# Side-chain swaps in a minibinder against a bacterial antibiotic biosynthesis monooxygenase

Target, antibiotic biosynthesis monooxygenase: MLAITVRFHIRSGHGDAFFERVRQQAKDSLDREAACRQFDVCRNPQNPLEVFLYEIYDDEAAFAAHLTMPHFLAFDADVKGWVEGKIVEKWNRA

Starting minibinder: SLEDRLAALPGDIGMIIATNAVRLYLPDEYEELERKGELIMATVARAADKIPDVVDRVIDNYQ

Structure prediction before any mutation:
């Protein structure tokens, strides 16, 4: 399986709105994509403007397909102005 | 070009992105290409040129 980690740094004043919006994205991914196996949303308790996602997909093709989904592109557009930094990493999950 | 950007992605990821985007956003065109046995990079990328903002955003998010 493929693990995707995402670390977001959110603009001041938008942390709560981003957290609510990305929780909806997690639900949409799990509800609409059979190949999305896990989608955890975490928030740094010492800096609520830092959000961490842990996502599991069947493979890299499933992750590529996820990025084409209307729900993902809507999420991406909704949050783009709130995101100051985004780091995406790909891992093989044993 | 959009085709060049898709071809630069590793393995078959460019074909997967373009095919899935055309299937989701241009379903009638996808069905016609599938019916003709023409789901290949050249024809799918040409169809994807009708939705370039979608495909560019997907490529950007993959990289």
């Amino acid at each position: 399986m493929l693990a995707i980690t995402v670390r977001f740094h959110i603009r001041s004043g938008h942390g709560d709105a981003f957290f609510e919006r990305v929780r909806q994205q997690a639900k949409d991914s799990l509800d609409r994509e059979a190949a999305c196996r896990q989608f955890d949303v975490c928030r740094n308790p010492q800096n609520p403007l830092e959000v961490f996602l842990y996502e599991i997909y069947d493979d890299e093709a499933a992750f590529a397909a996820h990025l084409t989904m209307p729900h993902f592109l809507a999420f991406d557009a909704d949050v783009k102005g709130w995101v100051e930094g985004k780091i995406v990493e790909k891992w093989n999950r044993a | 070009s959009l085709e060049d950007r898709l071809a630069a992605l590793p393995g078959d990821i460019g074909m997967i992105i373009a095919t899935n985007a055309v299937r989701l956003y241009l379903p009638d065109e996808y069905e016609e290409l599938e019916r003709k046995g023409e789901l290949i990079m050249a024809t799918v990328a040409r169809a994807a040129d009708k939705i370039p903002d979608v495909v560019d955003r997907v490529i950007d998010n993959y990289q």

All structures and binding changes described here were computed by structure prediction for each variant, and none was measured.

## Binder helices 2 and 4 against the target's helical surface

The binder swaps p.Ile17Leu, p.Asn20Arg and p.Leu24Lys were evaluated together, and the predicted effect on binding was strongly unfavorable. In the starting design, which served as the baseline, these helix 2 residues lay around target Thr68. Ile17 grazed it and Ala64, Asn20 rested against it, and Leu24 touched it and Met69. The variant could not be placed reliably on the target. Long, positively charged side chains may have suited this uncharged patch poorly, although no swap was tested separately.

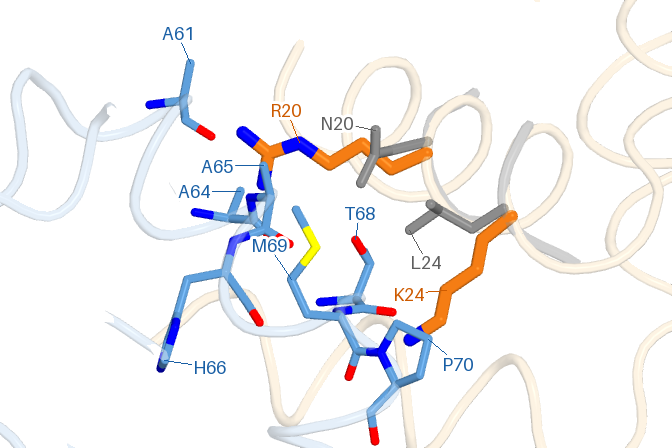
Binder swaps p.Asn20Arg and p.Leu24Lys, overlaid on the baseline pose near target Thr68, Met69 and Pro70, with old side chains in gray, new ones in orange and target residues in blue. Only one of the repeated predictions is pictured each time, with dashes for its possible hydrogen bonds; some don't hold up in repeat predictions, and the text doesn't count them.

When edited by p.Ile13Tyr, p.Arg57Val and p.Asn61Trp, the binder was predicted to bind much less strongly. Binder Ile13 had lain against target Glu60 and Ala64. In helix 4, Arg57 had formed a salt bridge with target Asp76 and a hydrogen bond to the Leu73 backbone, while Asn61 had hydrogen-bonded to target Asp76 and Lys86. Valine cannot reproduce arginine's polar interactions, but without a dependable model of the complex, the loss could not be assigned to any one swap.

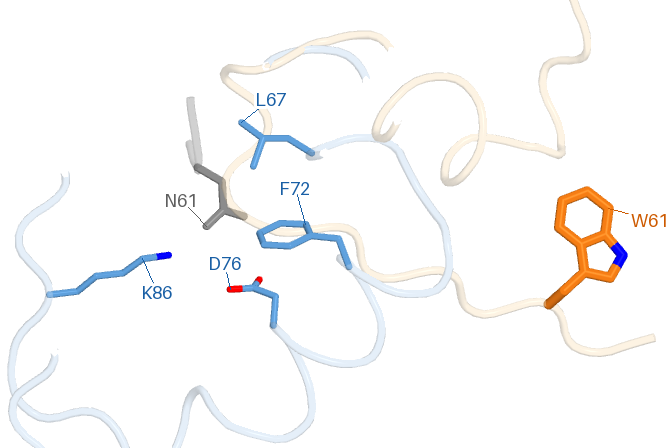
Binder swap p.Asn61Trp, overlaid on the baseline pose beside target Leu67, Phe72, Asp76 and Lys86.

As a result of p.Leu24Ile, p.Tyr25His and p.Val58Phe, much of the predicted affinity was lost. Binder Tyr25 had hydrogen-bonded to the backbone of target Thr68 and touched Pro70 and Leu73, and binder Val58 had nestled among target Leu67, Thr68 and Leu73. No convincing bound arrangement emerged. Phenylalanine might have crowded the space that valine filled, or the shorter histidine might have missed the backbone bond.

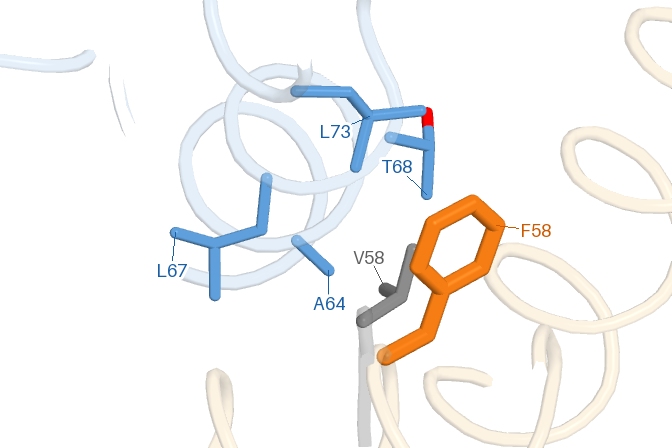
Binder swap p.Val58Phe with target Ala64, Leu67, Thr68 and Leu73.

Variant p.Asn61Asp, modelled against the target, showed a large loss in affinity. Binder Asn61 had sat against target Leu67 and Phe72 while bonding to Asp76 and Lys86. Aspartate is nearly the same size, but it replaces the amide's hydrogen-bond donor with a negative charge. Repulsion from target Asp76 was therefore a plausible cause, though the variant's placement was too uncertain to show it.

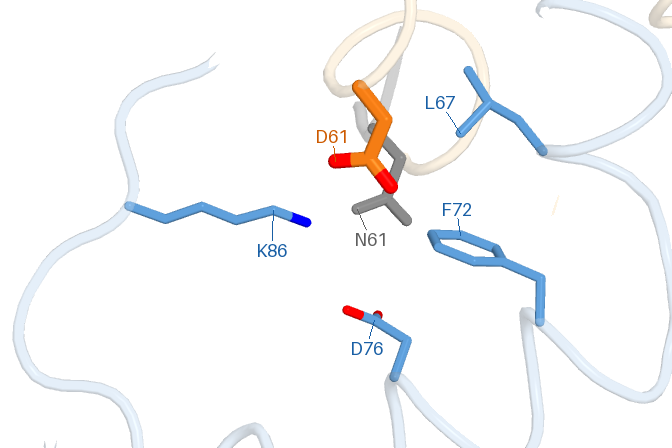
Binder swap p.Asn61Asp with target Leu67, Phe72, Asp76 and Lys86.

## The periphery and the contact at target Leu73 and Asp76

According to the structural model, p.Ala7Lys increased binding to the target, and this variant became the baseline. Position 7 lay in binder helix 1, where neither alanine nor lysine made a persistent contact with the target. The contacts did not explain the gain.

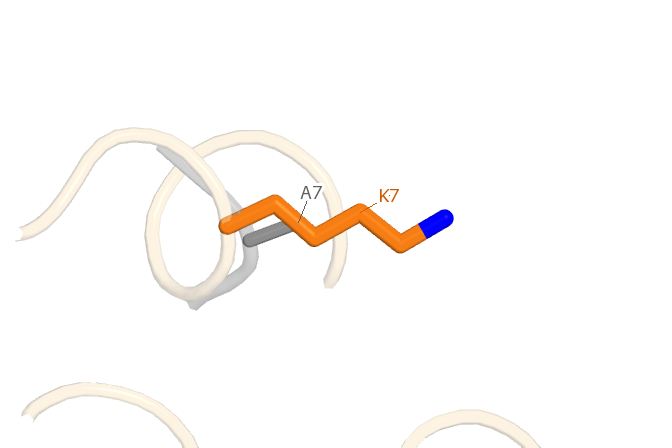
Binder swap p.Ala7Lys, with no target residue near enough to be drawn.

When p.Arg57Lys was introduced, the predicted verdict for binding was severe impairment. Binder Arg57 had leaned on target Leu73, bonded to its backbone and paired with Asp76. Lysine kept the charge but sustained none of these contacts, and a new contact between binder Tyr62 and target Ala64 did not compensate. This suggested that the site depended on the reach and multiple hydrogen-bond donors of arginine's guanidinium group.

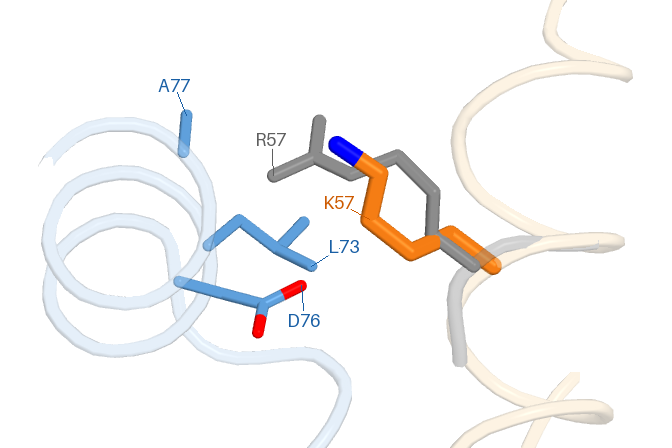
Binder swap p.Arg57Lys with target Leu73, Asp76 and Ala77.

The swap p.Pro52Lys was evaluated for its effect on binding, and the computed call was favorable. Neither residue at this helix 4 position engaged the target consistently. Elsewhere, binder Ile17 settled against target Thr68 and binder Asn20 gained a hydrogen bond to it, while binder Leu24 left target Met69. Proline constrains the backbone, so its replacement may have let the helices sit slightly differently. Lys52 joined Lys7 in the baseline.

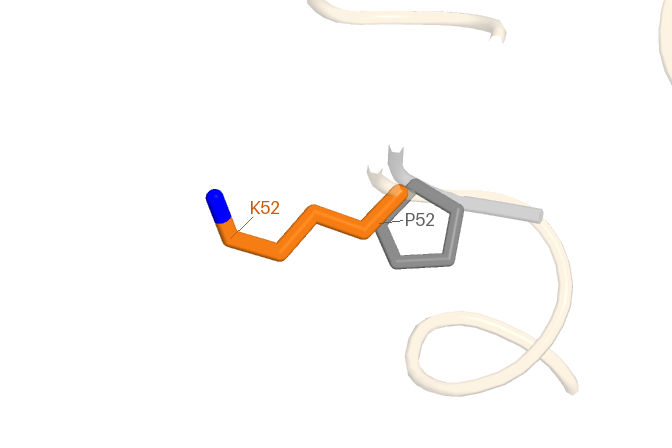
Binder swap p.Pro52Lys, with no target residue near enough to be drawn.

## Binder helix 2 along target Glu60 to Leu73

Edited by p.Ile16Tyr, p.Ile17Val and p.Arg57Gly, the binder was expected to bind far less strongly. Binder Ile16 and Ile17 had touched target Ala61 and Thr68, respectively, and binder Arg57 had held target Leu73 through packing and a backbone hydrogen bond. The variant yielded no trustworthy complex. Glycine removes the side chain and tends to destabilize helices, which made it a reasonable suspect, but the helix 2 swaps could also have contributed.

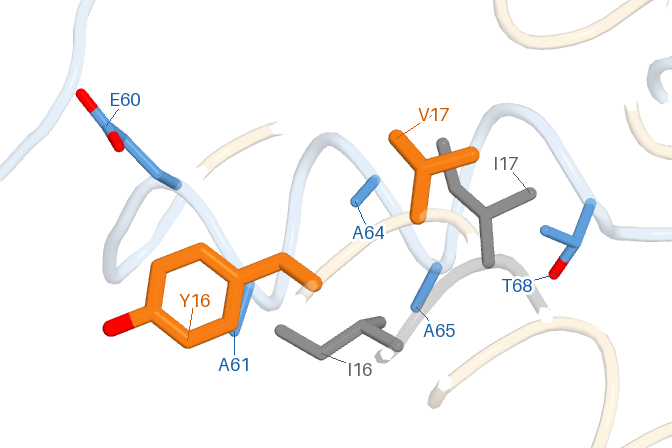
Binder swaps p.Ile16Tyr and p.Ile17Val with target Glu60, Ala61, Ala64, Ala65 and Thr68.

As a result of p.Ala21Leu, p.Tyr30Phe and p.Ile40Thr, predicted affinity was gained, and all three swaps entered the baseline. Binder Leu21 reached target Thr68, which alanine had not, whereas positions 30 in helix 3 and 40 in a loop stayed out of regular contact. Binder Leu24 shifted from target Thr68 to Pro70, binder Tyr25 gave up its Thr68 backbone bond and Pro70 contact, and binder Tyr62 picked up target Ala64. Leucine's added nonpolar surface offered the simplest explanation, but its effect was not isolated.

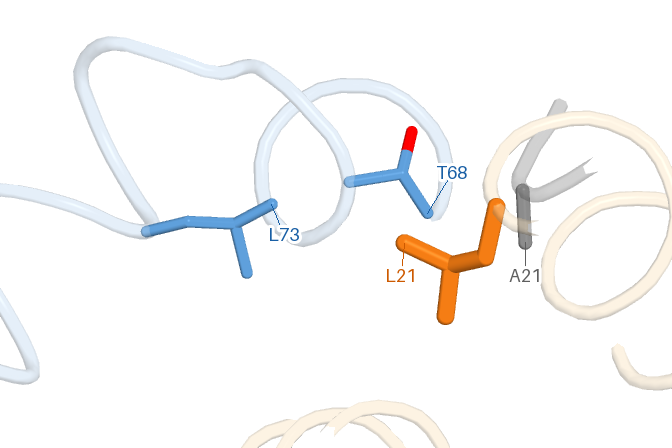
Binder swap p.Ala21Leu with target Thr68 and Leu73.

The variant carrying p.Ile13Met, p.Ile16Val and p.Leu24Ile showed a loss in computed affinity. Binder Met13 kept target Glu60 but exchanged Ala64 for Ala61, which the shorter binder Val16 now only brushed. Binder Ile24 still met target Pro70. In helix 4, Arg57 and Val58 gained contacts with target Leu73 and Thr68, respectively, but Tyr62 lost its hold on target Phe63 and Lys90. Altered packing along helix 2 may thus have unsettled the neighboring helix.

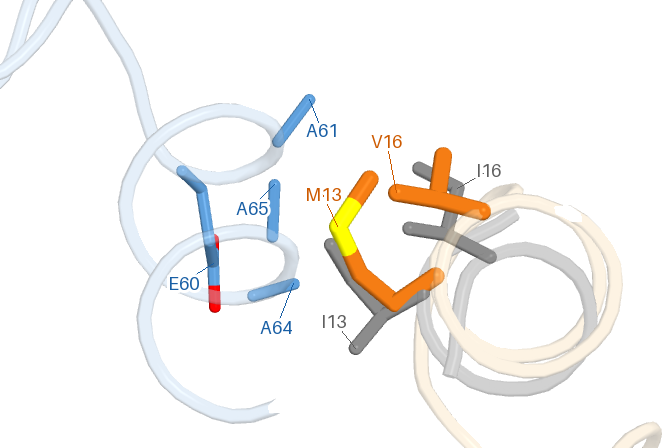
Binder swaps p.Ile13Met and p.Ile16Val with target Glu60, Ala61, Ala64 and Ala65.

## Binder helix 4 where the target's helices meet its strands

According to the structural model, p.Val58Ile, p.Asn61Val and p.Tyr62Gln together sharply decreased binding. Binder Ile58 added target Leu73, but binder Val61 kept only Leu67, losing Phe72 and the hydrogen bond to Asp76. Binder Tyr62 had bonded to target Glu60 and spread across Phe63, Ala64, Leu67 and Lys90, whereas Gln62 retained just the backbone hydrogen bond to Lys90. The losses at positions 61 and 62 probably outweighed the new packing at position 58 and along helix 2.

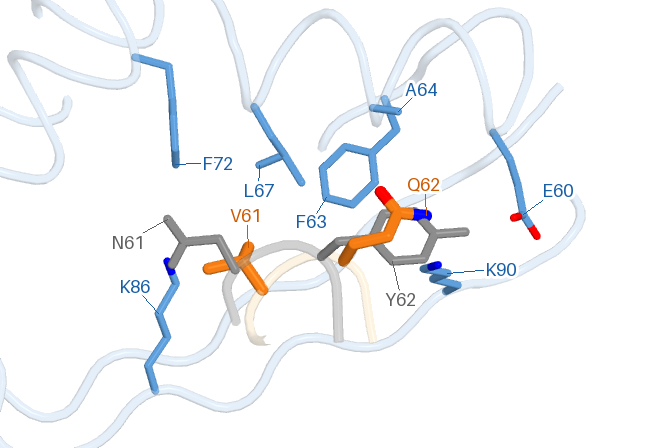
Binder swaps p.Tyr62Gln and p.Asn61Val with target Glu60, Phe63, Leu67, Phe72 and Lys90.

With p.Tyr25Phe, p.Val58Pro and p.Asn61Glu introduced, the computed verdict was major impairment. Binder Tyr25 had contacted target Leu73, and binder Val58 and Asn61 had both touched target Leu67. The variant found no well-defined position on the target. Proline could have disrupted helix 4, and glutamate, like aspartate before it, would have brought a negative charge toward target Asp76. The cost of removing the Tyr25 hydroxyl remained unknown.

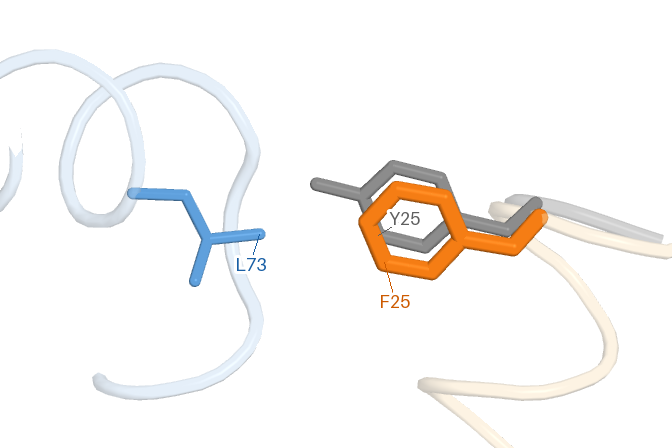
Binder swap p.Tyr25Phe, overlaid on the baseline pose beside target Leu73.

The swap p.Asp49Glu was evaluated alone, and the predicted effect on binding was essentially neutral. It lengthened a helix 4 side chain while preserving its charge, and neither form made lasting contact with the target. The baseline was retained.

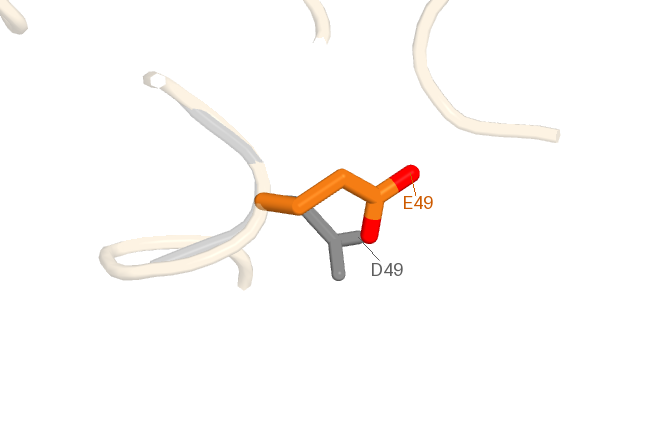
Binder swap p.Asp49Glu, with no target residue near enough to be drawn.

When edited by p.Asp49Glu, p.Asp56Asn and p.Asn61Trp, the binder was predicted to bind more strongly, and all three swaps were carried forward. Binder Trp61 preserved asparagine's contacts with target Leu67 and Phe72 and its hydrogen bond to Asp76. It also packed against Asp76 and reached Val6, Phe8, Lys86 and Val88 on the target's strands. Binder positions 49 and 56 remained outside the interface.

The indole, which combines a hydrogen-bond donor with a broad nonpolar face, probably drove the gain, since p.Asp49Glu alone had been neutral. A contribution from p.Asp56Asn could not be excluded. Tryptophan's earlier poor showing, alongside p.Ile13Tyr and p.Arg57Val, may have reflected those companions or the different baseline.

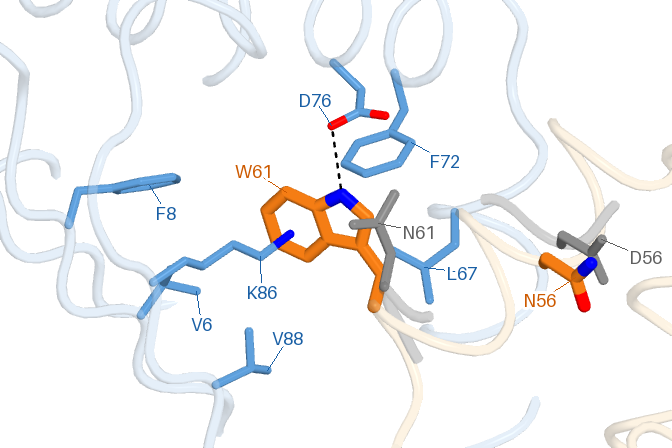
Binder swaps p.Asn61Trp and p.Asp56Asn with target Val6, Phe8, Leu67, Phe72, Asp76, Lys86 and Val88.

## The surface around target Ala64, Leu67 and Thr68

As a result of p.Ile17Lys, p.Tyr25Asn and p.Tyr62Val, modelled affinity fell steeply. Binder Lys17 kept target Thr68 and added Ala64, but binder Asn25 no longer reached target Leu73. Binder Val62 merely skimmed the surface that tyrosine had covered, without the bonds to target Glu60 and Lys90. Binder Trp61 lost target Phe8 while gaining a backbone bond to Lys86, and binder Val54 met target Leu73. Removal of the aromatic rings seemed the likeliest cause.

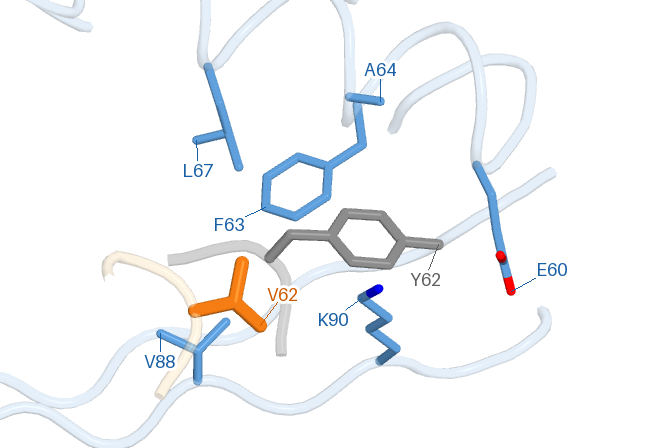
Binder swap p.Tyr62Val with target Glu60, Phe63, Ala64, Leu67, Val88 and Lys90.

The variant combining p.Ile17Phe, p.Asn20Tyr and p.Leu24Phe showed a large loss in predicted affinity. Binder Phe17 added target Ala64 and Leu67, binder Phe24 added Leu73, and binder Trp61 reached Phe75. However, Tyr20 lacked asparagine's hydrogen bond to target Thr68, and binder Ile13, Ile16 and Val58 parted from target Glu60, Ala61 and Leu67, respectively. The bulky rings may have propped the binder away from its established contacts.

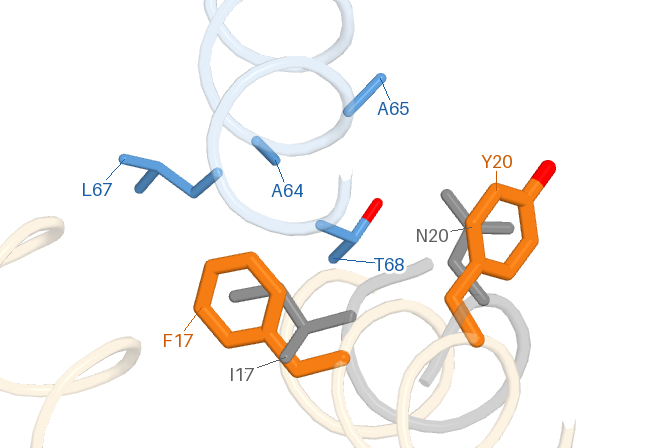
Binder swaps p.Ile17Phe and p.Asn20Tyr with target Ala64, Ala65, Leu67 and Thr68.

## The interface as a whole

The best design carried p.Ala7Lys, p.Ala21Leu, p.Tyr30Phe, p.Ile40Thr, p.Asp49Glu, p.Pro52Lys, p.Asp56Asn and p.Asn61Trp. It was predicted to bind far better than the starting design, with a confidently modelled interface.

Final minibinder: SLEDRLKALPGDIGMIIATNLVRLYLPDEFEELERKGELTMATVARAAEKIKDVVNRVIDWYQ

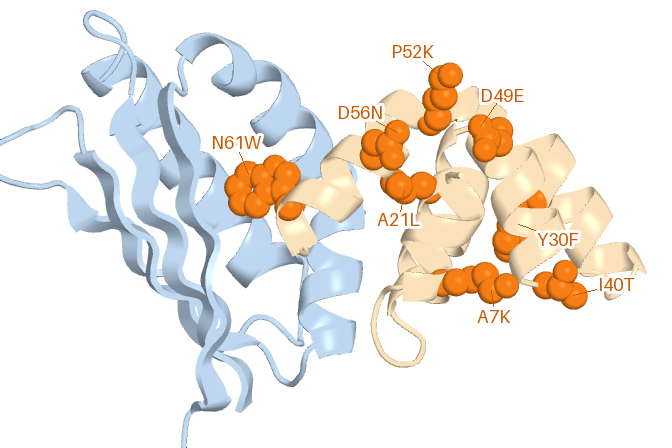
The whole final complex, with the target in pale blue, the binder in pale orange and side chains that differ from the start as orange spheres.

The predictions favored a binder anchored through helix 4. At position 57 they preferred arginine, facing target Asp76, even over lysine. At position 61 they favored an uncharged hydrogen-bond donor for Asp76, with tryptophan in the best design also reaching the target's strands. At position 62 they favored tyrosine, whose ring covered target Phe63, Ala64 and Leu67 while it bonded to Glu60. A compact valine at position 58 met target Leu67.

Along binder helix 2, the favored pattern was medium-sized aliphatic side chains at positions 13, 16, 17, 21 and 24, with Asn20 bonding to target Thr68 and Tyr25 resting on target Leu73. Lysines at binder positions 7 and 52 improved predicted binding without steady target contacts.

The predictions argued most directly against aspartate at binder position 61 and lysine at 57. On the weaker evidence of combined swaps, they also disfavored shrinking Tyr62, placing glycine or proline at 57 or 58, and loading the contact face of helix 2 with positive charges or several new aromatic rings.